A lone phenylalanine, set on a strand among arginines and lysines, distinguished the binding site on ribosome maturation factor RimM from Bifidobacteriaceae. A 79-residue minibinder was modelled against this largely basic surface, which it met mainly through its first and third helices.

Target sequence: MDPQQPELLRVCRIGRAQGLKGEVSVQLFTDEPEERFAPGSPLFTKGAADEYVVEGARTFKNRWYIKLEGVDDRNAAEALGGTVLYGEPWELEEDEFYPKDIVGLEARLKSDGRVLGNVVDMIEGAQWLLKIRLAEPVGDEKTALVPFVIDLVPDVDLEEGYLTIDPPGGLIPGI

Starting binder sequence: GLEEVAYDILYNIKDIYYEEQGDYYYDDFDSEFLENIKMDEEDIEEMKKNHMKKYGISEEEAEEAFKLFEEIVKEKLNQ

Computed backbone of the complex, before any changes:
Amino acid sequence: MDPQQPELLRVCRIGRAQGLKGEVSVQLFTDEPEERFAPGSPLFTKGAADEYVVEGARTFKNRWYIKLEGVDDRNAAEALGGTVLYGEPWELEEDEFYPKDIVGLEARLKSDGRVLGNVVDMIEGAQWLLKIRLAEPVGDEKTALVPFVIDLVPDVDLEEGYLTIDPPGGLIPGI
Amino acid sequence: GLEEVAYDILYNIKDIYYEEQGDYYYDDFDSEFLENIKMDEEDIEEMKKNHMKKYGISEEEAEEAFKLFEEIVKEKLNQ
């Protein structure tokens, strides 16, 4: 099965500004607010259009209030009212990935293990593409685009920091 | 100073009060809200702890800020 991004899970809806320094009330959708609101936790708007990082959280009379990094005054907090925030699932299926984990990996040729370069970007379209900066450019061709599909990228090793490319002829300059 | 903390306390209590009533129109303080500010000792202690952590102030400074908050409420009720 070709790689795909996991679906984000609903965590909360932002209610109102709380106080003067950027805190907001939240309506919970998660049964794990302590984990979801731990400092440093990423939370996303729908479709991951925007990312917020939790700075801290507190309760008062069994209601939850959170502080998001960069939301520092009452006006900014009020502007977020009604926003639904989502979190990443705790575990990924084997065919699931996050772009942040793929960018930076070393790209190696399956046939002989030769280093082709590094993934410098991922481009989402009808299918995901890897943008690879070539270790040995050919003329003016400094990058290559490789569809992120199992036939062309059969192995991804996040622990060792590489992925394997099995290209047809002509896909990658100099191969 | 502690006056900034006192105003933050006032806005926190206002926000809790109006959230419970489902109203959210203005940042102004009306007499109904000001006349109905009542917190039991447990709520006061919890709010003190929250503001001590938030502002990095001592318990004594938090208590002084609460006294300033009460003075601000009394002044607003008088005119």

Every structure and every effect on binding described here came from computation rather than experiment. Each candidate was made from, and compared with, the baseline, meaning the best design up to that point. All substitutions were in the binder.

## Candidate 1: E19M

E19M replaced a helix 1 glutamate that lay against target R63 and formed a salt bridge with it. Predicted affinity stood below that of the baseline. The candidate could not be placed reliably on the target, although the loss of charge pairing was a plausible cause.

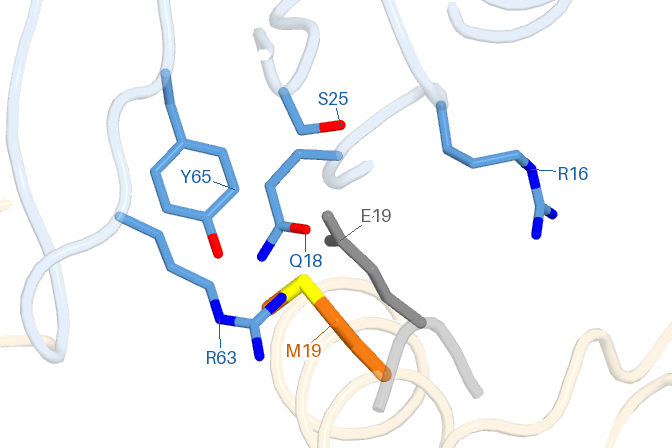
E19M is shown near target R16, Q18, S25, R63 and Y65, with the old side chain gray, the new one orange and target residues blue. Only one of the repeated predictions is pictured each time, with dashes for its possible hydrogen bonds; the text counts only contacts that most of the models share.

## Candidate 2: N12L

N12L removed a helix 1 asparagine that hydrogen-bonded to target Q18 and R58. The binder ended up with about the same predicted affinity, and the baseline was kept. Leucine rested against target Q18, F60 and Y65, so nonpolar contact may have offset the lost hydrogen bonds.

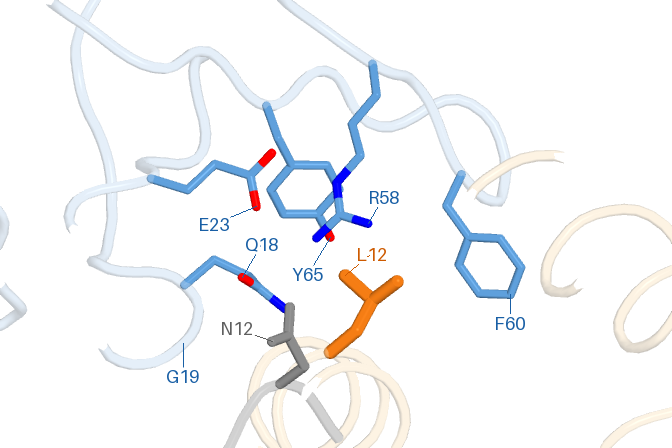
N12L is shown with nearby target residues, including Q18, R58, F60 and Y65.

## Candidate 3: D15T/K54Y

D15T/K54Y altered both contacting helices. In helix 1, D15 formed a salt bridge with target R74 and a hydrogen bond to the backbone of target G19; in helix 3, K54 lay against target K21 and paired with target E23. The swap left a weaker predicted binder, with no dependable binding mode. Either lost charge could have been responsible.

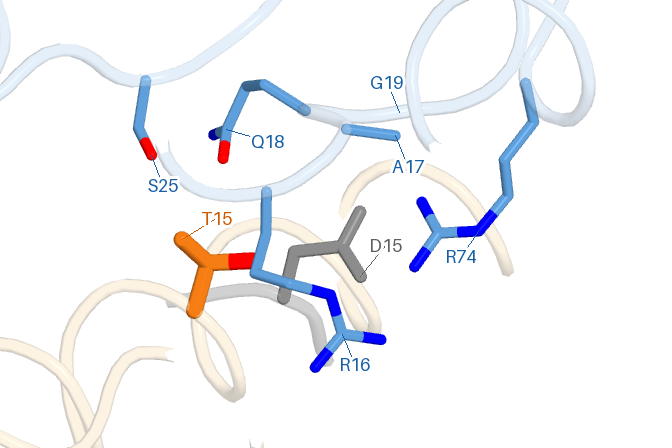
D15T is shown beside target R16 to G19, S25 and R74.

## Candidate 4: N12T/K53Q/K54R

N12T/K53Q/K54R changed the asparagine bonded to target Q18 and R58, a helix 3 lysine without a steady partner, and the lysine paired with target E23. Computed affinity rose far above that of the baseline, and all three substitutions were carried forward.

T12 touched target Q18, and Q53 hydrogen-bonded to target R58. R54 kept the contacts with target K21 and E23 and added a hydrogen bond to Q18, despite lying near the like charge of R58. Arginine's broad guanidinium group may have linked these polar partners better than lysine, but no substitution could be credited individually.

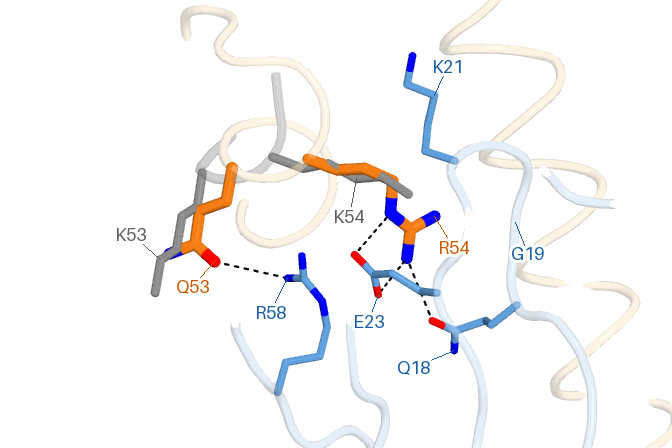
K54R and K53Q are shown with target Q18, G19, K21, E23 and R58.

## Candidate 5: D43W/N50Q

D43W/N50Q lay in helix 3, where D43 touched target F60 and paired with target K61, while N50 hydrogen-bonded to target R58. The design ended up binding better in the prediction and became the baseline.

W43 lay against target F60 and K61, Q50 stayed against target R58, and binder E42 took up a salt bridge with K61. An indole ring can cover both a phenyl ring and the aliphatic stem of a lysine, although its own contribution was not established here.

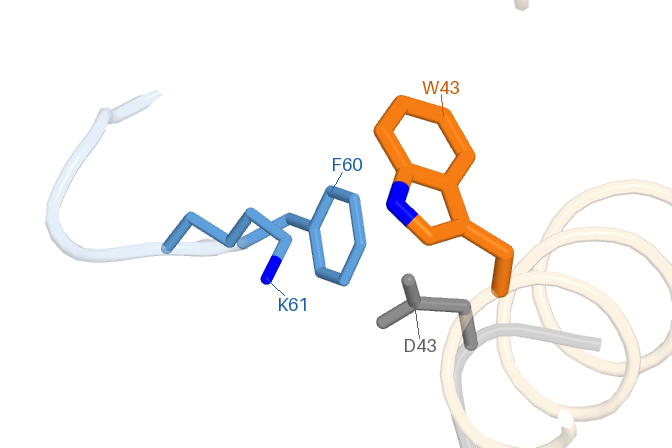
D43W is shown beside target F60 and K61.

## Candidate 6: E46H/Q50N

E46H/Q50N replaced a helix 3 glutamate resting on target F60 and shortened the glutamine beside target R58. The exchange left the binder with weaker predicted binding. Both new residues hydrogen-bonded to R58, and H46 still touched F60, so added hydrogen bonds did not guarantee a gain.

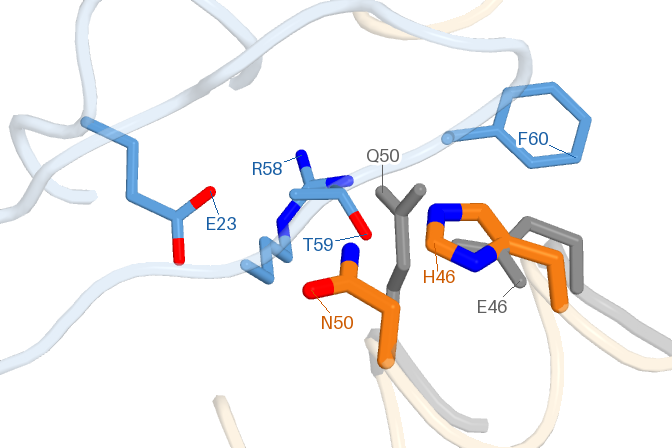
E46H and Q50N are shown with target E23, R58, T59 and F60.

## Candidate 7: E46H

E46H alone changed the glutamate against target F60. Modelled affinity fell below that of the baseline. Histidine again touched F60 and bonded to target R58, leaving no lost contact to blame. A negative charge may simply have suited this basic neighbourhood better.

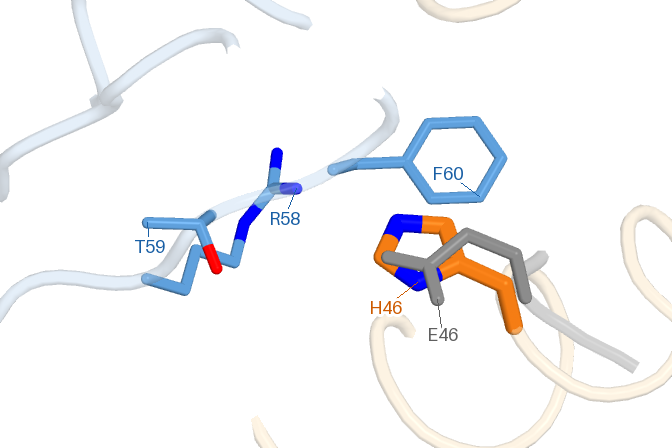
E46H is shown beside target R58, T59 and F60.

## Candidate 8: Q50M/R54I

Q50M/R54I put nonpolar side chains in place of the glutamine on target R58 and the arginine contacting target K21 and E23. The binder was predicted to bind far worse, and its placement was uncertain. Neither replacement could pair with E23, which suggested a poor match to this charged patch.

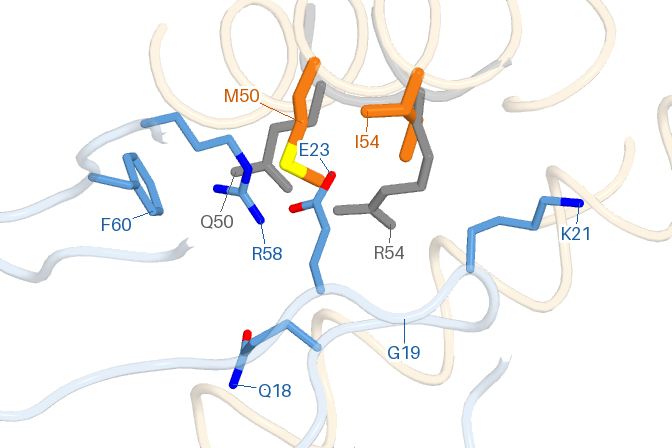
R54I and Q50M, laid onto the earlier design's pose, are shown near target K21, E23, R58 and F60.

## Candidate 9: D15N/E46H

D15N/E46H removed two acidic groups, one engaging target G19 and R74 and the other adjoining target F60. Together they left a far weaker predicted binder, for which no trustworthy complex emerged. The drop exceeded that from E46H alone, pointing to a role for D15.

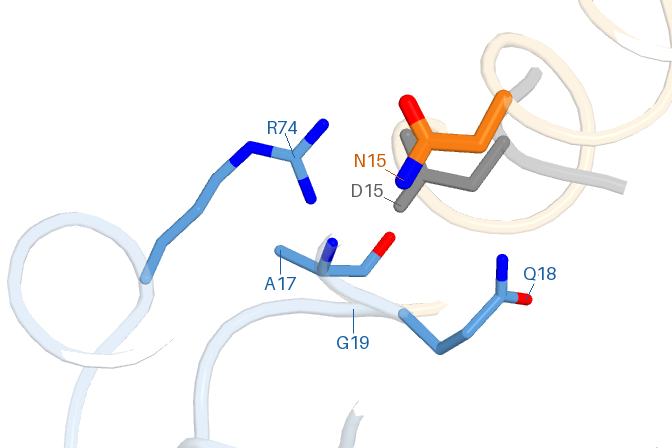
D15N, laid onto the earlier design's pose, is shown with target A17, Q18, G19 and R74.

## Candidate 10: D15N

D15N by itself neutralised the aspartate that touched target Q18, bonded to the G19 backbone and paired with R74. Predicted affinity stood far below that of the baseline, and the binding geometry was unresolved. Because asparagine is nearly the same size, the carboxylate probably mattered: it can accept a backbone hydrogen bond while also pairing with an arginine.

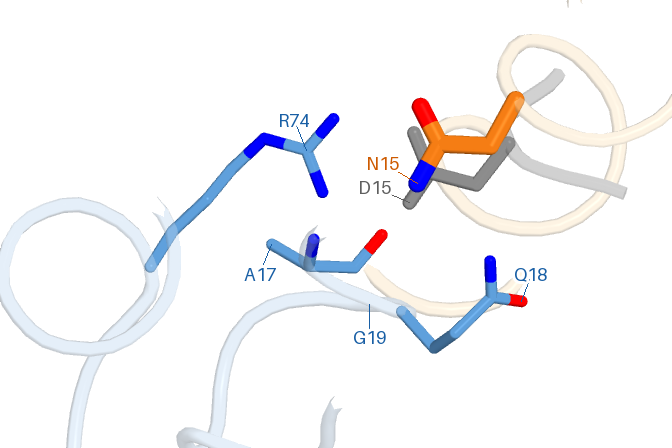
D15N is shown superimposed on the earlier design's pose, beside target A17, Q18, G19 and R74.

## Candidate 11: Q50N

Q50N shortened the side chain lying on target R58 by one methylene group. The binder ended up with far worse computed binding. Asparagine still touched R58, so the contacts did not explain the loss, nor why it was milder alongside E46H. The reversal nevertheless supported glutamine at this position when W43 was present.

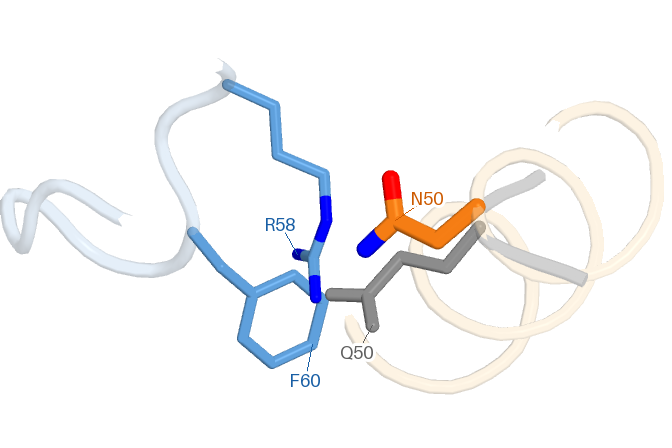
Q50N is shown beside target R58 and F60.

## Candidate 12: D15N/Y25D/Q50N

D15N/Y25D/Q50N changed the partners of target R74 and R58, along with a loop tyrosine that only grazed target R16. These substitutions left a far weaker binder in the model. N15 lost the bonds to target G19 and R74, D25 remained marginal, and N50 bonded to R58 and touched target F60. Judging by their separate effects, either D15N or Q50N could have sufficed.

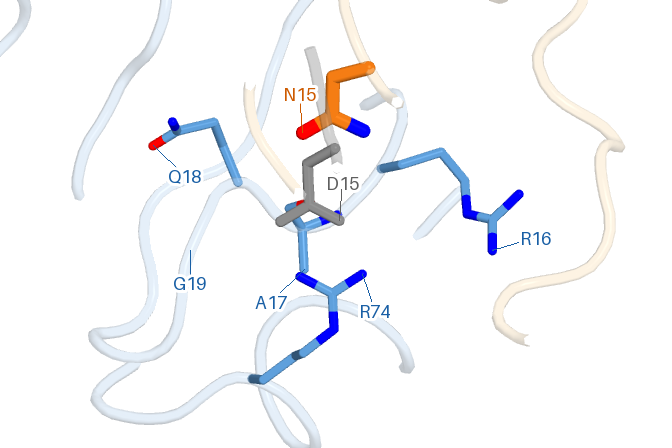
D15N is shown with target R16, A17, Q18, G19 and R74.

## Candidate 13: E19Y

E19Y replaced a glutamate that, in this baseline, hydrogen-bonded to target Q18 and S25. Expected affinity lay far below that of the baseline. Tyrosine leaned on target R63, and the binder shifted, its D8 and Y11 losing contact with target L20. As with methionine, the replacement apparently could not reproduce the polar interactions of glutamate.

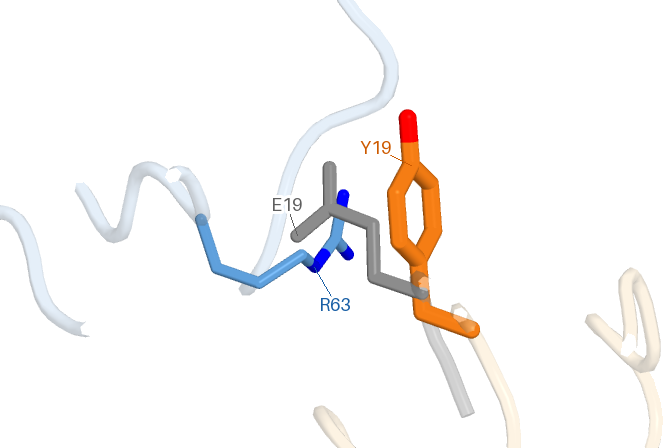
E19Y is shown beside target R63, with the old binder laid onto the new pose.

## Candidate 14: D15N/E46H/H51Q

D15N/E46H/H51Q altered the acids next to target R74 and F60, plus a helix 3 histidine with no persistent target contact. The design ended up binding far worse by prediction and had no well-defined position on the target. H51Q evidently did not rescue the other two substitutions.

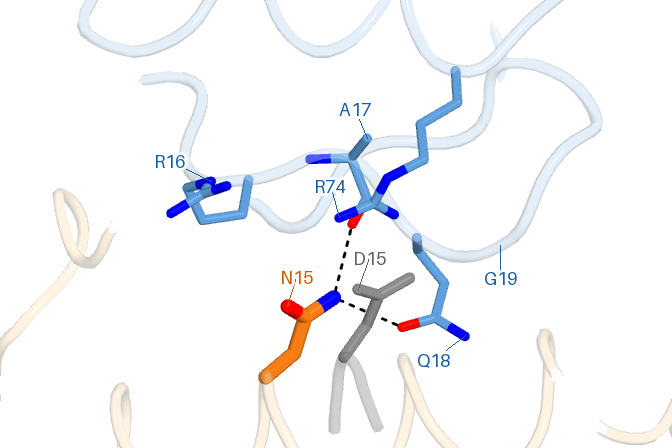
D15N is shown near target R16 to G19 and R74.

## Candidate 15: D15N/E46H/Q50N

D15N/E46H/Q50N changed residues facing target R74, F60 and R58, respectively. The combination left a far weaker predicted binder, whose contacts could not be assigned reliably. This agreed with the cost of each substitution alone.

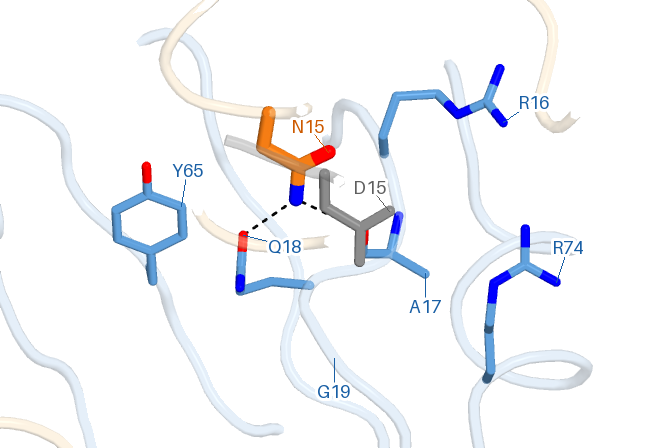
D15N is shown with target R16 to G19, Y65 and R74.

## Candidate 16: I13A

I13A trimmed a helix 1 isoleucine that had no lasting contact with the target. Predicted affinity stood above that of the baseline, and the substitution was carried forward.

Alanine made no steady contact either, but binder T12 regained target Q18, E19 met target Y65, and E20 paired with target K61, while some other contacts lapsed. The effect was presumably indirect, perhaps a small change in how the helix settled.

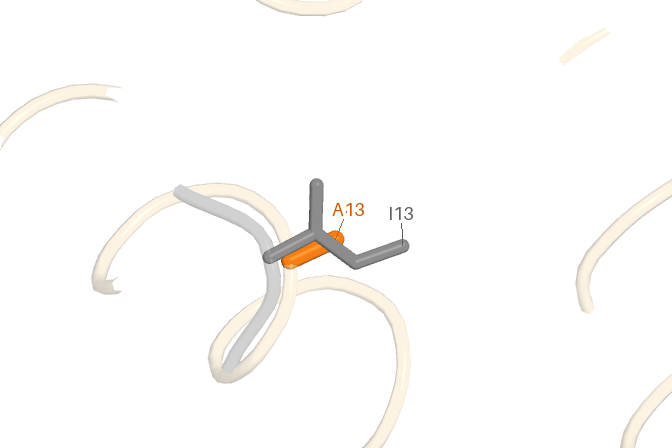
I13A is shown with no target residue close enough to be drawn.

## Candidate 17: Q50F/R54N

Q50F/R54N replaced the glutamine now hydrogen-bonded to target R58 and the arginine contacting target K21 and E23. The binder ended up with far worse modelled binding. Although F50 touched target Q18, R58, F60 and Y65, and N54 bonded to R58, the E23 salt bridge disappeared and the binder moved, separating its D8 from target L20. The aromatic contacts apparently could not compensate.

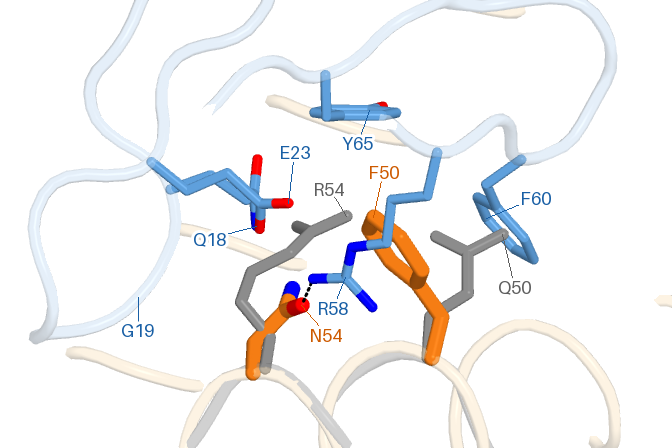
R54N and Q50F are shown near target Q18, E23, R58, F60 and Y65, with the old binder laid onto the new pose.

## The resulting interface

The best design was candidate 16, which carried N12T/I13A/D43W/N50Q/K53Q/K54R. It was predicted to bind far better than the starting design, and its interface was modelled with confidence.

Final binder sequence: GLEEVAYDILYTAKDIYYEEQGDYYYDDFDSEFLENIKMDEEWIEEMKKQHMQRYGISEEEAEEAFKLFEEIVKEKLNQ

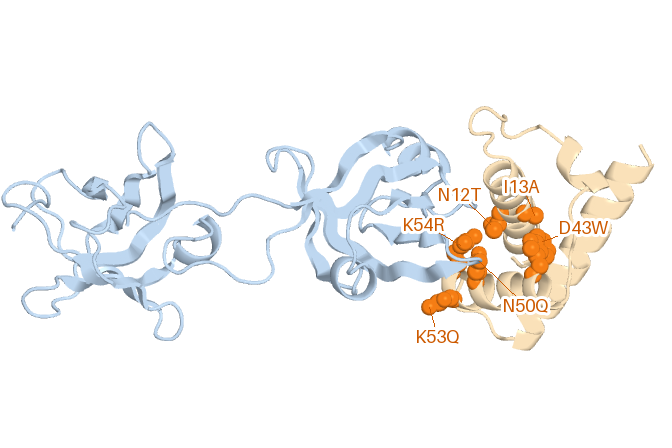
The final complex is shown with the target pale blue, the binder pale orange and the side chains that differ from the start as orange spheres.

On helix 1, the predictions favoured acidic side chains facing the target's arginines: aspartate at position 15 for target R74 and the G19 backbone, and glutamate at 19 for target R63 and Y65. Binder D8 and Y11 held target L20, though neither was varied. Position 12 tolerated different chemistries, and alanine was preferred to isoleucine at 13.

On helix 3, they favoured glutamine at 50 against target R58 and a long basic residue at 54 reaching target E23, although position 54 was never changed alone. Target F60 was surrounded by binder I16, W43 and E46, with glutamate preferred to histidine at 46. The changes to avoid, by these predictions, were neutralising positions 15, 19 or 46, shortening Q50, and trading the Q50 and R54 pair for more hydrophobic, uncharged combinations.